The starting design is a nanobody (VHH) of 113 residues, set against a helical surface of a RAVE complex protein Rav1 C-terminal domain-containing protein from Strongyloidea. Every structure and outcome here is a prediction model's reading of the interface, and none is a laboratory measurement.

Target sequence, possibly a single domain: MLYLLVKYLELERLMWNLSTLGGACSAMADYDMSFAKRAGDISEKQMRIAAELDDRTLLARCHLYIALSAAQQADFASAKRIVRIIYLWSRHTKNEFVQACCRGVRSKIKSIELFGTHALRSDVVT

Starting binder: QVQLQESGGGLVQAGGSLRLSCAASGNTFSSSYMGWYRQAPGKEREFVAAILYPSMTPYADSVKGRFTISRDNAKNTVYLQMNSLKPEDTAVYYCASYYGHYWGQGTQVTVSS

The predicted pose of the binder on its target:
């Protein structure tokens, strides 16, 4: 029992550190595609830790970061698919926090689609 | 890289049951998403069920209560148990990885009235 408690606390500490790094990589992906891939890889590591901690809210957030990584790599079909699935889960479990996260991620995905199109048009006009 | 192979499709009478299998190879098991989609003739591919480790199993409303998704991690295999089948469940069923980068070739399910 003590061993399991110590392991749980260590994994929580690691999850905090990886979540901070993952957030920073995702924020920078608007400027560099290699950060988009790295943010996705970090989110997959967080997902393994979230599963070991049995924290379903954290697991849902990890999937949403993977959706953002997909959108930043221009895979909008996968990004939207992930968000819809997590939203369905959050509605059925009445998890309002994850529902709000899904709405935020959906808006970011739309922005990535529009900014990429707008940025290309600006380059052409200038 | 992930390779997906579906099996278990076939012809069944309405009210019957089928069990689909999707064997995954070429990746390490993780808590990642595995899902089932289906495509009926003349329709777009639609979501059926998913399993997100450890216990997140969202279902489409049209199949909830009739279909059950499960996973055998030792075999890297995901199952879809389909009970109380209806003619409207007739479709090609596809297994998909979490990212939608990998799809199986599909297995035909036909439910006769």
């Amino acid at each position: 029992m003590l061993y399991l408690l110590v392991k749980y606390l260590e994994l929580e500490r690691l999850m905090w550190n990886l979540s901070t790094l993952g957030g920073a990589c995702s924020a920078m992906a608007d400027y560099d595609m290699s950060f988009a891939k790295r943010a996705g890889d970090i989110s997959e590591k967080q997902m393994r830790i979230a599963a070991e901690l049995d924290d379903r809210t954290l697991l849902a957030r990890c999937h949403l970061y993977i959706a953002l990584s997909a959108a930043q790599q221009a895979d909008f079909a996968s990004a939207k698919r992930i968000v819809r699935i997590i939203y369905l889960w959050s509605r059925h479990t009445k998890n309002e926090f994850v529902q709000a996260c899904c709405r935020g991620v959906r808006s970011k995905i739309k922005s990535i689609e529009l900014f990429g199109t707008h940025a290309l048009r600006s380059d052409v006009v200038t | 890289q992930v390779q997906l192979q579906e099996s278990g499709g076939g012809l069944v009478q309405a009210g019957g049951s089928l069990r689909l299998s999707c064997a995954a190879s070429g990746n390490t098991f993780s808590s990642s998403y595995m899902g089932w989609y289906r495509q009926a003739p003349g329709k777009e591919r639609e979501f059926v069920a998913a399993i997100l480790y450890p216990s997140m199993t969202p279902y489409a409303d049209s199949v909830k209560g009739r279909f059950t998704i499960s996973r055998d991690n030792a075999k890297n295999t995901v199952y879809l148990q389909m009970n109380s089948l209806k003619p409207e469940d007739t479709a090609v069923y596809y297994c998909a990885s979490y990212y939608g980068h990998y799809w199986g070739q599909g297995t035909q399910v036909t439910v006769s009235s």

Residues are numbered sequentially along each chain, without an antibody scheme. The binder's CDR2 supplies much of the contact: Leu52 rests on target His63, Tyr53 on Ala51, Pro54 on Ala51 and Leu59, Met56 on Leu59 and Trp89, and Pro58 on Ile85 and Trp89, while Ser55 hydrogen-bonds to Arg56. From the framework, Tyr37 lies against target Arg81, Phe47 covers Ile85 and Leu88, and Asp61 forms a salt bridge with Arg91. CDR1's Tyr33 also meets target Ile85. In CDR3, Tyr99 touches target Ile66 and makes a backbone hydrogen bond with Ser78, and His101 hydrogen-bonds to Asp75. This design is the baseline, and any mutant that outranks the baseline replaces it.

The first mutant combines S31D, Y53I and G100D, and its predicted binding is far weaker. The model cannot place it with confidence, so there are no new contacts to read. Binder Tyr53 gives up the ring that lay on target Ala51, and Gly100, which skimmed Ser78 and Arg81, gains bulk and charge. Either could matter, as could the new acid at binder position 31.

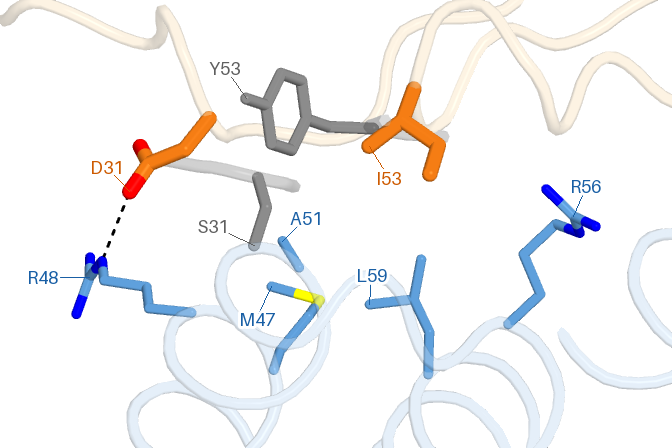
Y53I and S31D near target Met47, Arg48 and Ala51, with old side chains gray, new ones orange and target residues blue. Each close-up shows one of several predicted models, with close polar atoms joined by dashes; some don't hold up in repeat predictions, and the text doesn't count them.

Pairing Y53F with P54G leaves predicted affinity about the same. Binder Phe53 lies on target Met47 and Arg48 instead of Ala51, while Gly54 only grazes Arg56 and Leu59. The tyrosine hydroxyl and the proline ring both seem dispensable here, although a gain at one site could mask a loss at the other.

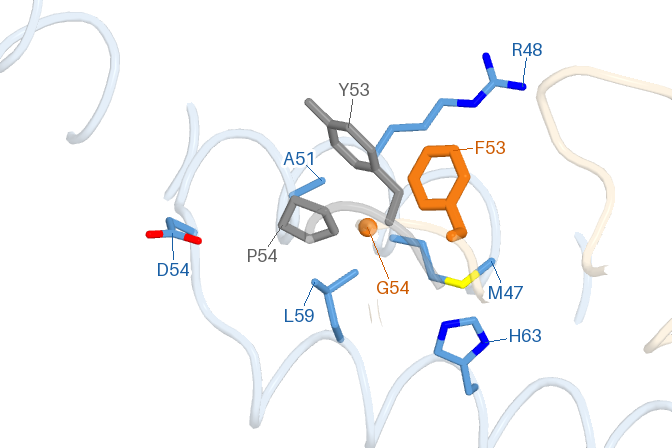
Y53F and P54G beside target Met47, Arg48, Ala51 and Leu59.

With S31H and G100Y, the mutant is predicted to bind more weakly. Binder His31, like the serine before it, finds no lasting partner, and Tyr100 merely brushes target Asp75 and Ser78. The pose moves, and binder Asp61 loses its salt bridge to Arg91. A large ring replacing glycine may be what displaces the binder.

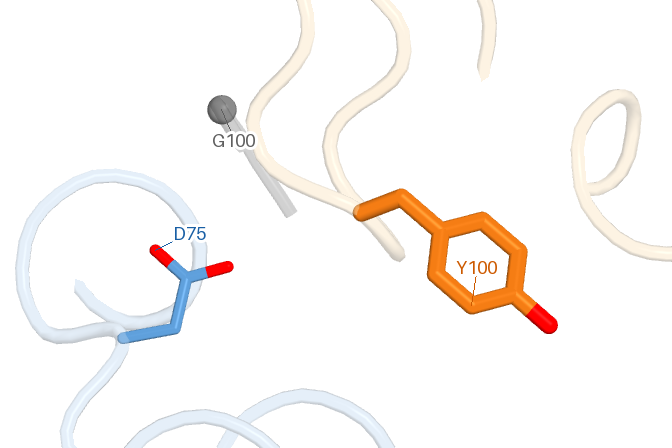
G100Y near target Asp75, with the old binder laid onto the new pose.

L52S, P54V and S55D together are far inferior by the score, and no reliable pose emerges. The edits remove the binder leucine on target His63, the proline on Ala51 and Leu59, and the serine bonded to Arg56. An aspartate might seem a natural partner for that arginine, but it does not rescue this combination.

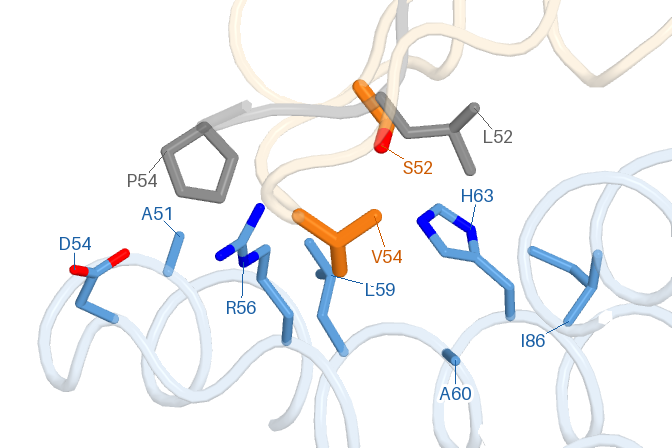
P54V and L52S near target Ala51, Leu59 and His63, with the mutant laid onto the baseline pose.

Predicted affinity is also much lower for Y53R, P58R and Y59L, whose placement is uncertain. Binder Tyr59 had only glanced off target Leu88 and His92, so the arginines are likelier suspects. One puts a positive charge where Pro58 met the nonpolar faces of target Ile85 and Trp89, and the other sits near target Arg48, which could repel it.

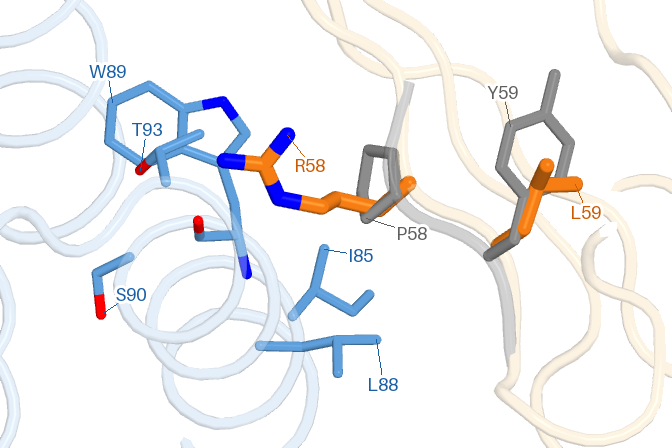
P58R and Y59L near target Ile85, Leu88 and Trp89, with the mutant laid onto the baseline pose.

A mutant carrying L52N and Y53F is predicted to bind far more weakly, again without a trustworthy pose. Since Phe53 was tolerated alongside Gly54, suspicion falls on Asn52. Asparagine is close to leucine in size but polar, which suggests that the binder needs a nonpolar side chain against target His63.

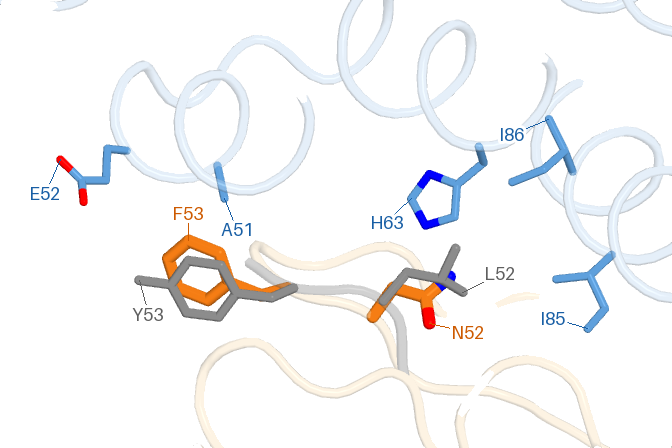
Y53F and L52N near target Ala51, His63 and Ile85.

For S31I with Y33F, predicted binding is stronger. Neither new binder side chain holds a steady contact, and position 33 actually loses its packing on target Ile85. Nearby, binder Phe29 now settles against Glu44. CDR1 may be seated differently, but the contacts do not show which edit helps. Both are carried into the new baseline.

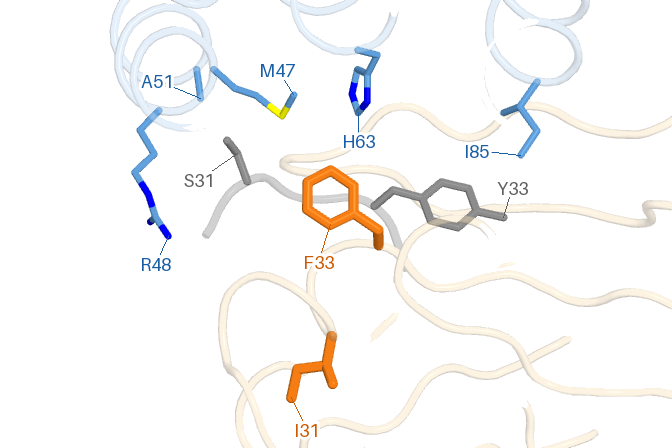
Y33F and S31I near target Met47, Arg48, His63 and Ile85.

Y99N plus G100S makes no real difference by the score. In this baseline, binder Tyr99 hydrogen-bonds to target His63, lies against His63 and Ile82, and has a backbone hydrogen bond with Arg81. Asn99 keeps only faint contacts, while Ser100 preserves glycine's own backbone bond to Arg81. Binder Lys64 leaves target His92, but Phe33, Ala50 and Leu52 gain packing on Ile82, Ile85 and Ile86 respectively, which may compensate.

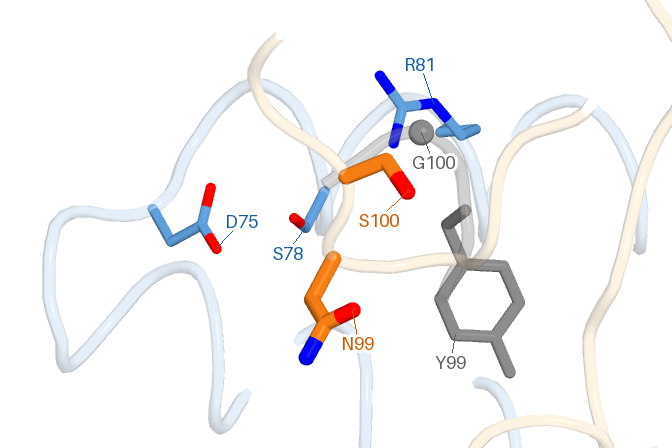
Y99N and G100S near target Asp75, Ser78 and Arg81, with the old binder laid onto the new pose.

On its own, Y98K leaves predicted binding essentially unchanged. Binder Tyr98 had no stable partner, and the lysine just reaches target Ser78. Binder Phe29 comes off Glu44 at no evident cost, so that contact is unlikely to explain the earlier gain by itself.

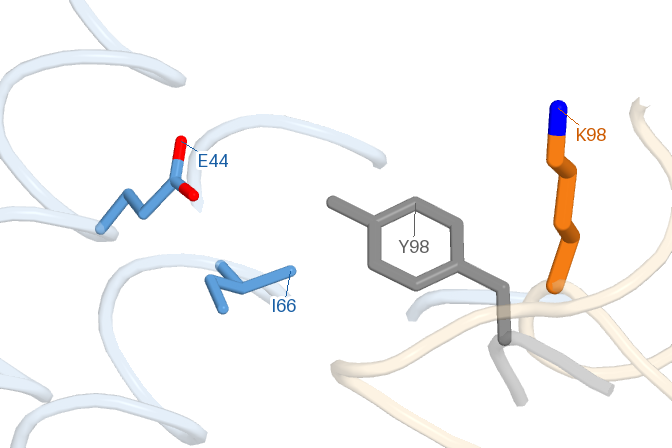
Y98K with target Glu44 and Ile66.

The combination of F33G, P58F and Y98T has lower predicted affinity. Binder Gly33 contacts nothing steadily, Phe58 meets target Ile85 and Trp89 as proline did, and Thr98 picks up Arg81 and Ile85. Contacts appear elsewhere with target Arg48, His63 and Ile86, but binder Phe47 loses Ile85, Phe29 loses Glu44 and Lys64 loses His92. The bulky Phe58 may crowd Phe47, or glycine may loosen CDR1.

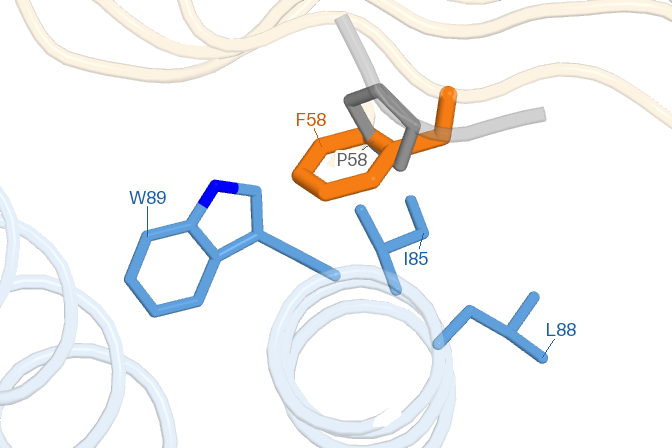
P58F against target Ile85, Leu88 and Trp89.

F29Q, F33W and L52H yield a mutant that is inferior by the score. Binder Gln29 drops the contacts with target Glu44 and Met47. Trp33 reaches His63, Ile85 and Ile86, and His52 lies against Met47, Leu59 and His63, hydrogen-bonding to the last. Yet binder Tyr53 leaves target Ala51 and Pro54 leaves Leu59. The larger rings may win their contacts by pushing CDR2 out of place.

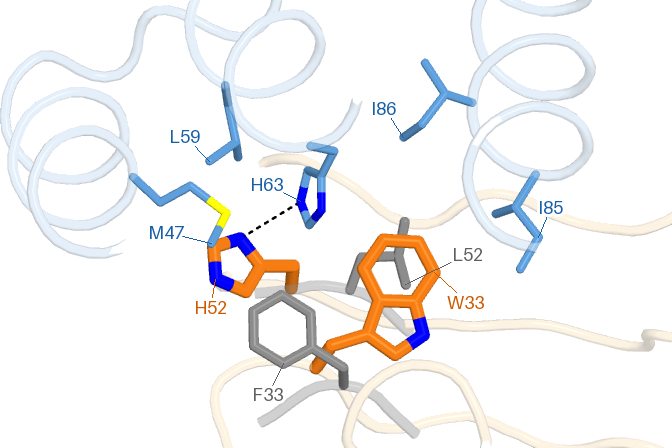
L52H and F33W among target Met47, Leu59, His63, Ile85 and Ile86.

When S55L is joined with G100Q, predicted binding is much weaker and the model finds no dependable pose. Binder Leu55 lacks the hydroxyl that could bond to target Arg56, and Gln100 adds a long side chain where glycine's backbone met Arg81. Both sites may prefer small residues, which would fit the tolerance of Ser100 and the poorer mutants containing Asp55, Asp100 or Tyr100.

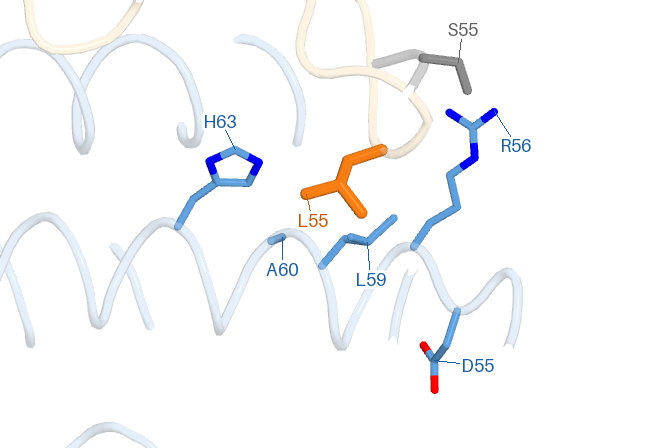
S55L near target Asp55, Arg56 and Leu59, with the mutant laid onto the baseline pose.

The mutant with Y59R, Y98N and Y99F is predicted to bind more weakly. Binder positions 59 and 98 remain peripheral. Phe99 retains target Ile82 and the backbone bond to Arg81 but loses both the hydrogen bond and the packing with His63. That loss may contribute, although Asn99 gave up the same contacts without a net penalty, so the cause stays open.

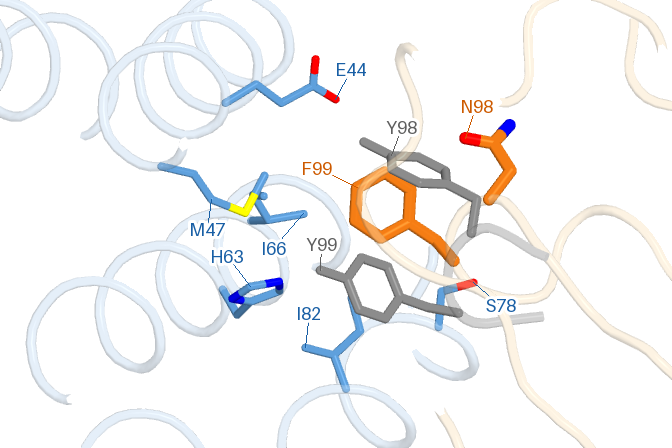
Y99F and Y98N near target Met47, His63, Ile66 and Ile82.

P58V alone gives higher predicted affinity. Binder Val58 keeps proline's contacts with target Ile85 and Trp89 and adds Leu88, while Tyr53 moves from Ala51 to Arg48. A compact, branched hydrocarbon appears to fit this nonpolar patch, consistent with the poorer mutants carrying a charged arginine or a large phenylalanine here. Val58 joins the baseline.

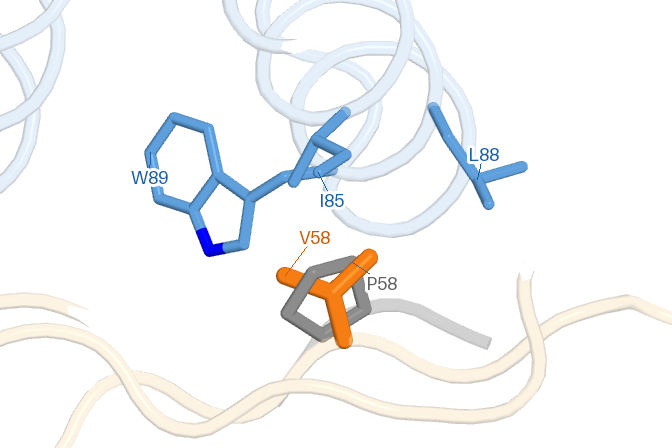
P58V against target Ile85, Leu88 and Trp89.

With S32F, predicted binding is about level with the baseline. Binder Ser32 scarcely reached target Met47 and His63, whereas the phenyl ring lies on Met47. Aromatic rings pair well with methionine, but this contact alone brings no clear benefit.

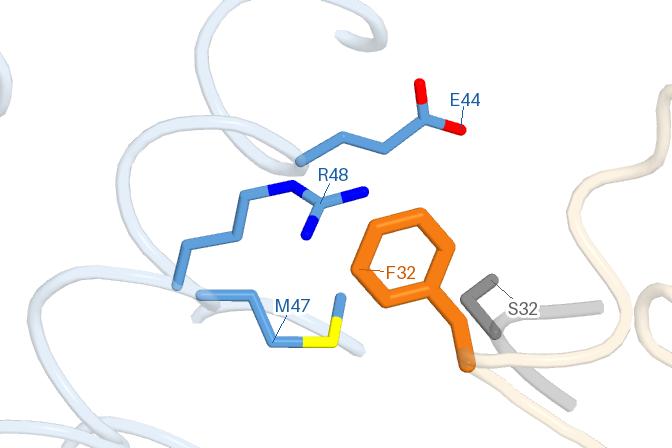
S32F beside target Glu44, Met47 and Arg48.

Predicted affinity hardly moves with F29V. The shorter binder side chain no longer rests on target Glu44, further evidence that this contact contributes little.

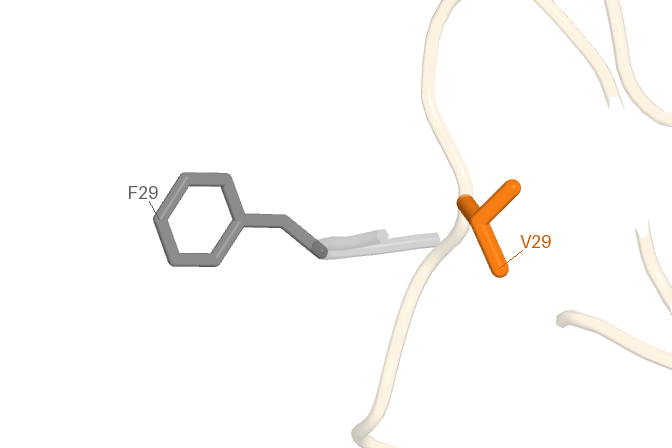
F29V, with the old binder laid onto the new pose and no target residue close enough to draw.

S30R is neither superior nor inferior by the score. Neither serine nor arginine engages the target steadily, so this binder position probably faces solvent. Binder Tyr53 regains target Ala51 without apparent effect.

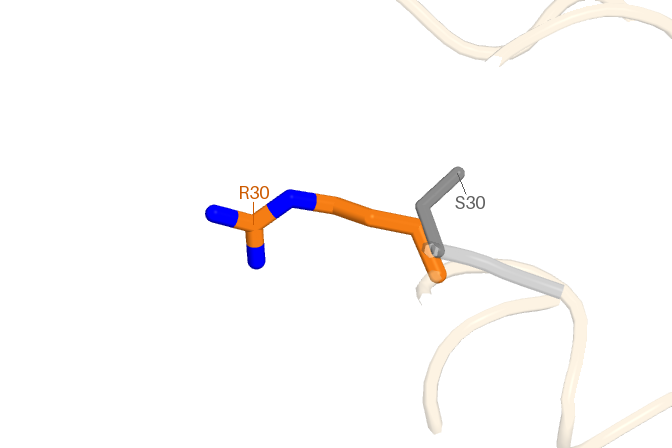
S30R, with no target residue close enough to draw.

Together, S32F, M56E and H101K are predicted to bind more tightly. Binder Glu56 exchanges methionine's packing on target Leu59 and Trp89 for a salt bridge with Arg56 and a hydrogen bond to Trp89. Phe32 lies on Glu44 and Met47, Tyr53 recovers Ala51, and Lys101 gives up histidine's bond to Asp75, only skimming Ser78. Since S32F was neutral alone, the carboxylate paired with arginine and the indole NH is an appealing explanation, but M56E is never tested separately. All three edits are kept.

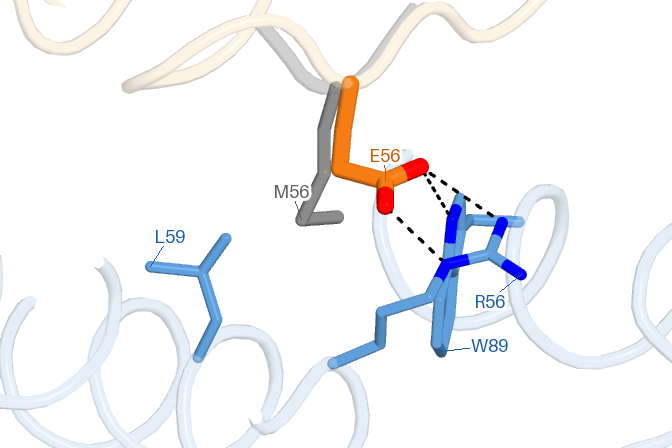
M56E with target Arg56, Leu59 and Trp89.

This mutant is the best design overall, carrying S31I, S32F, Y33F, M56E, P58V and H101K. Its predicted binding is far stronger than the starting design's, though confidence in the modelled interface is only moderate.

Final binder: QVQLQESGGGLVQAGGSLRLSCAASGNTFSIFFMGWYRQAPGKEREFVAAILYPSETVYADSVKGRFTISRDNAKNTVYLQMNSLKPEDTAVYYCASYYGKYWGQGTQVTVSS

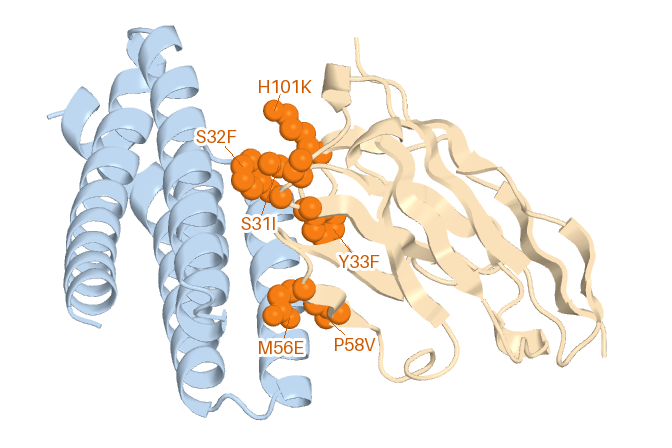
The final complex, with the target pale blue, the binder pale orange and side chains that differ from the start as orange spheres.

For this target, the predictions favor covering the nonpolar patch of Ile85, Leu88 and Trp89 with binder Phe33, Phe47 and a compact Val58, the only edit shown to help by itself. They also favor Leu52 against target His63 and an aromatic residue at binder position 53 along Met47, Arg48 and Ala51. Acidic side chains appear to suit the flanking arginines, with binder Glu56 at target Arg56 and Asp61 at Arg91. Binder Tyr37 on target Arg81, Pro54 on Ala51 and Leu59, and Tyr99 on His63 and Ile82 support the interface, though the latter two can be replaced in some combinations.

The predictions argue against polar residues at binder position 52, charge or bulk at 58, replacing Ser55, and anything larger than serine at 100, with the caution that each was tested only alongside other edits. Single edits at binder positions 29, 30, 32 and 98 make little difference, and new contacts seem worth little when they displace the CDR2 packing already in place.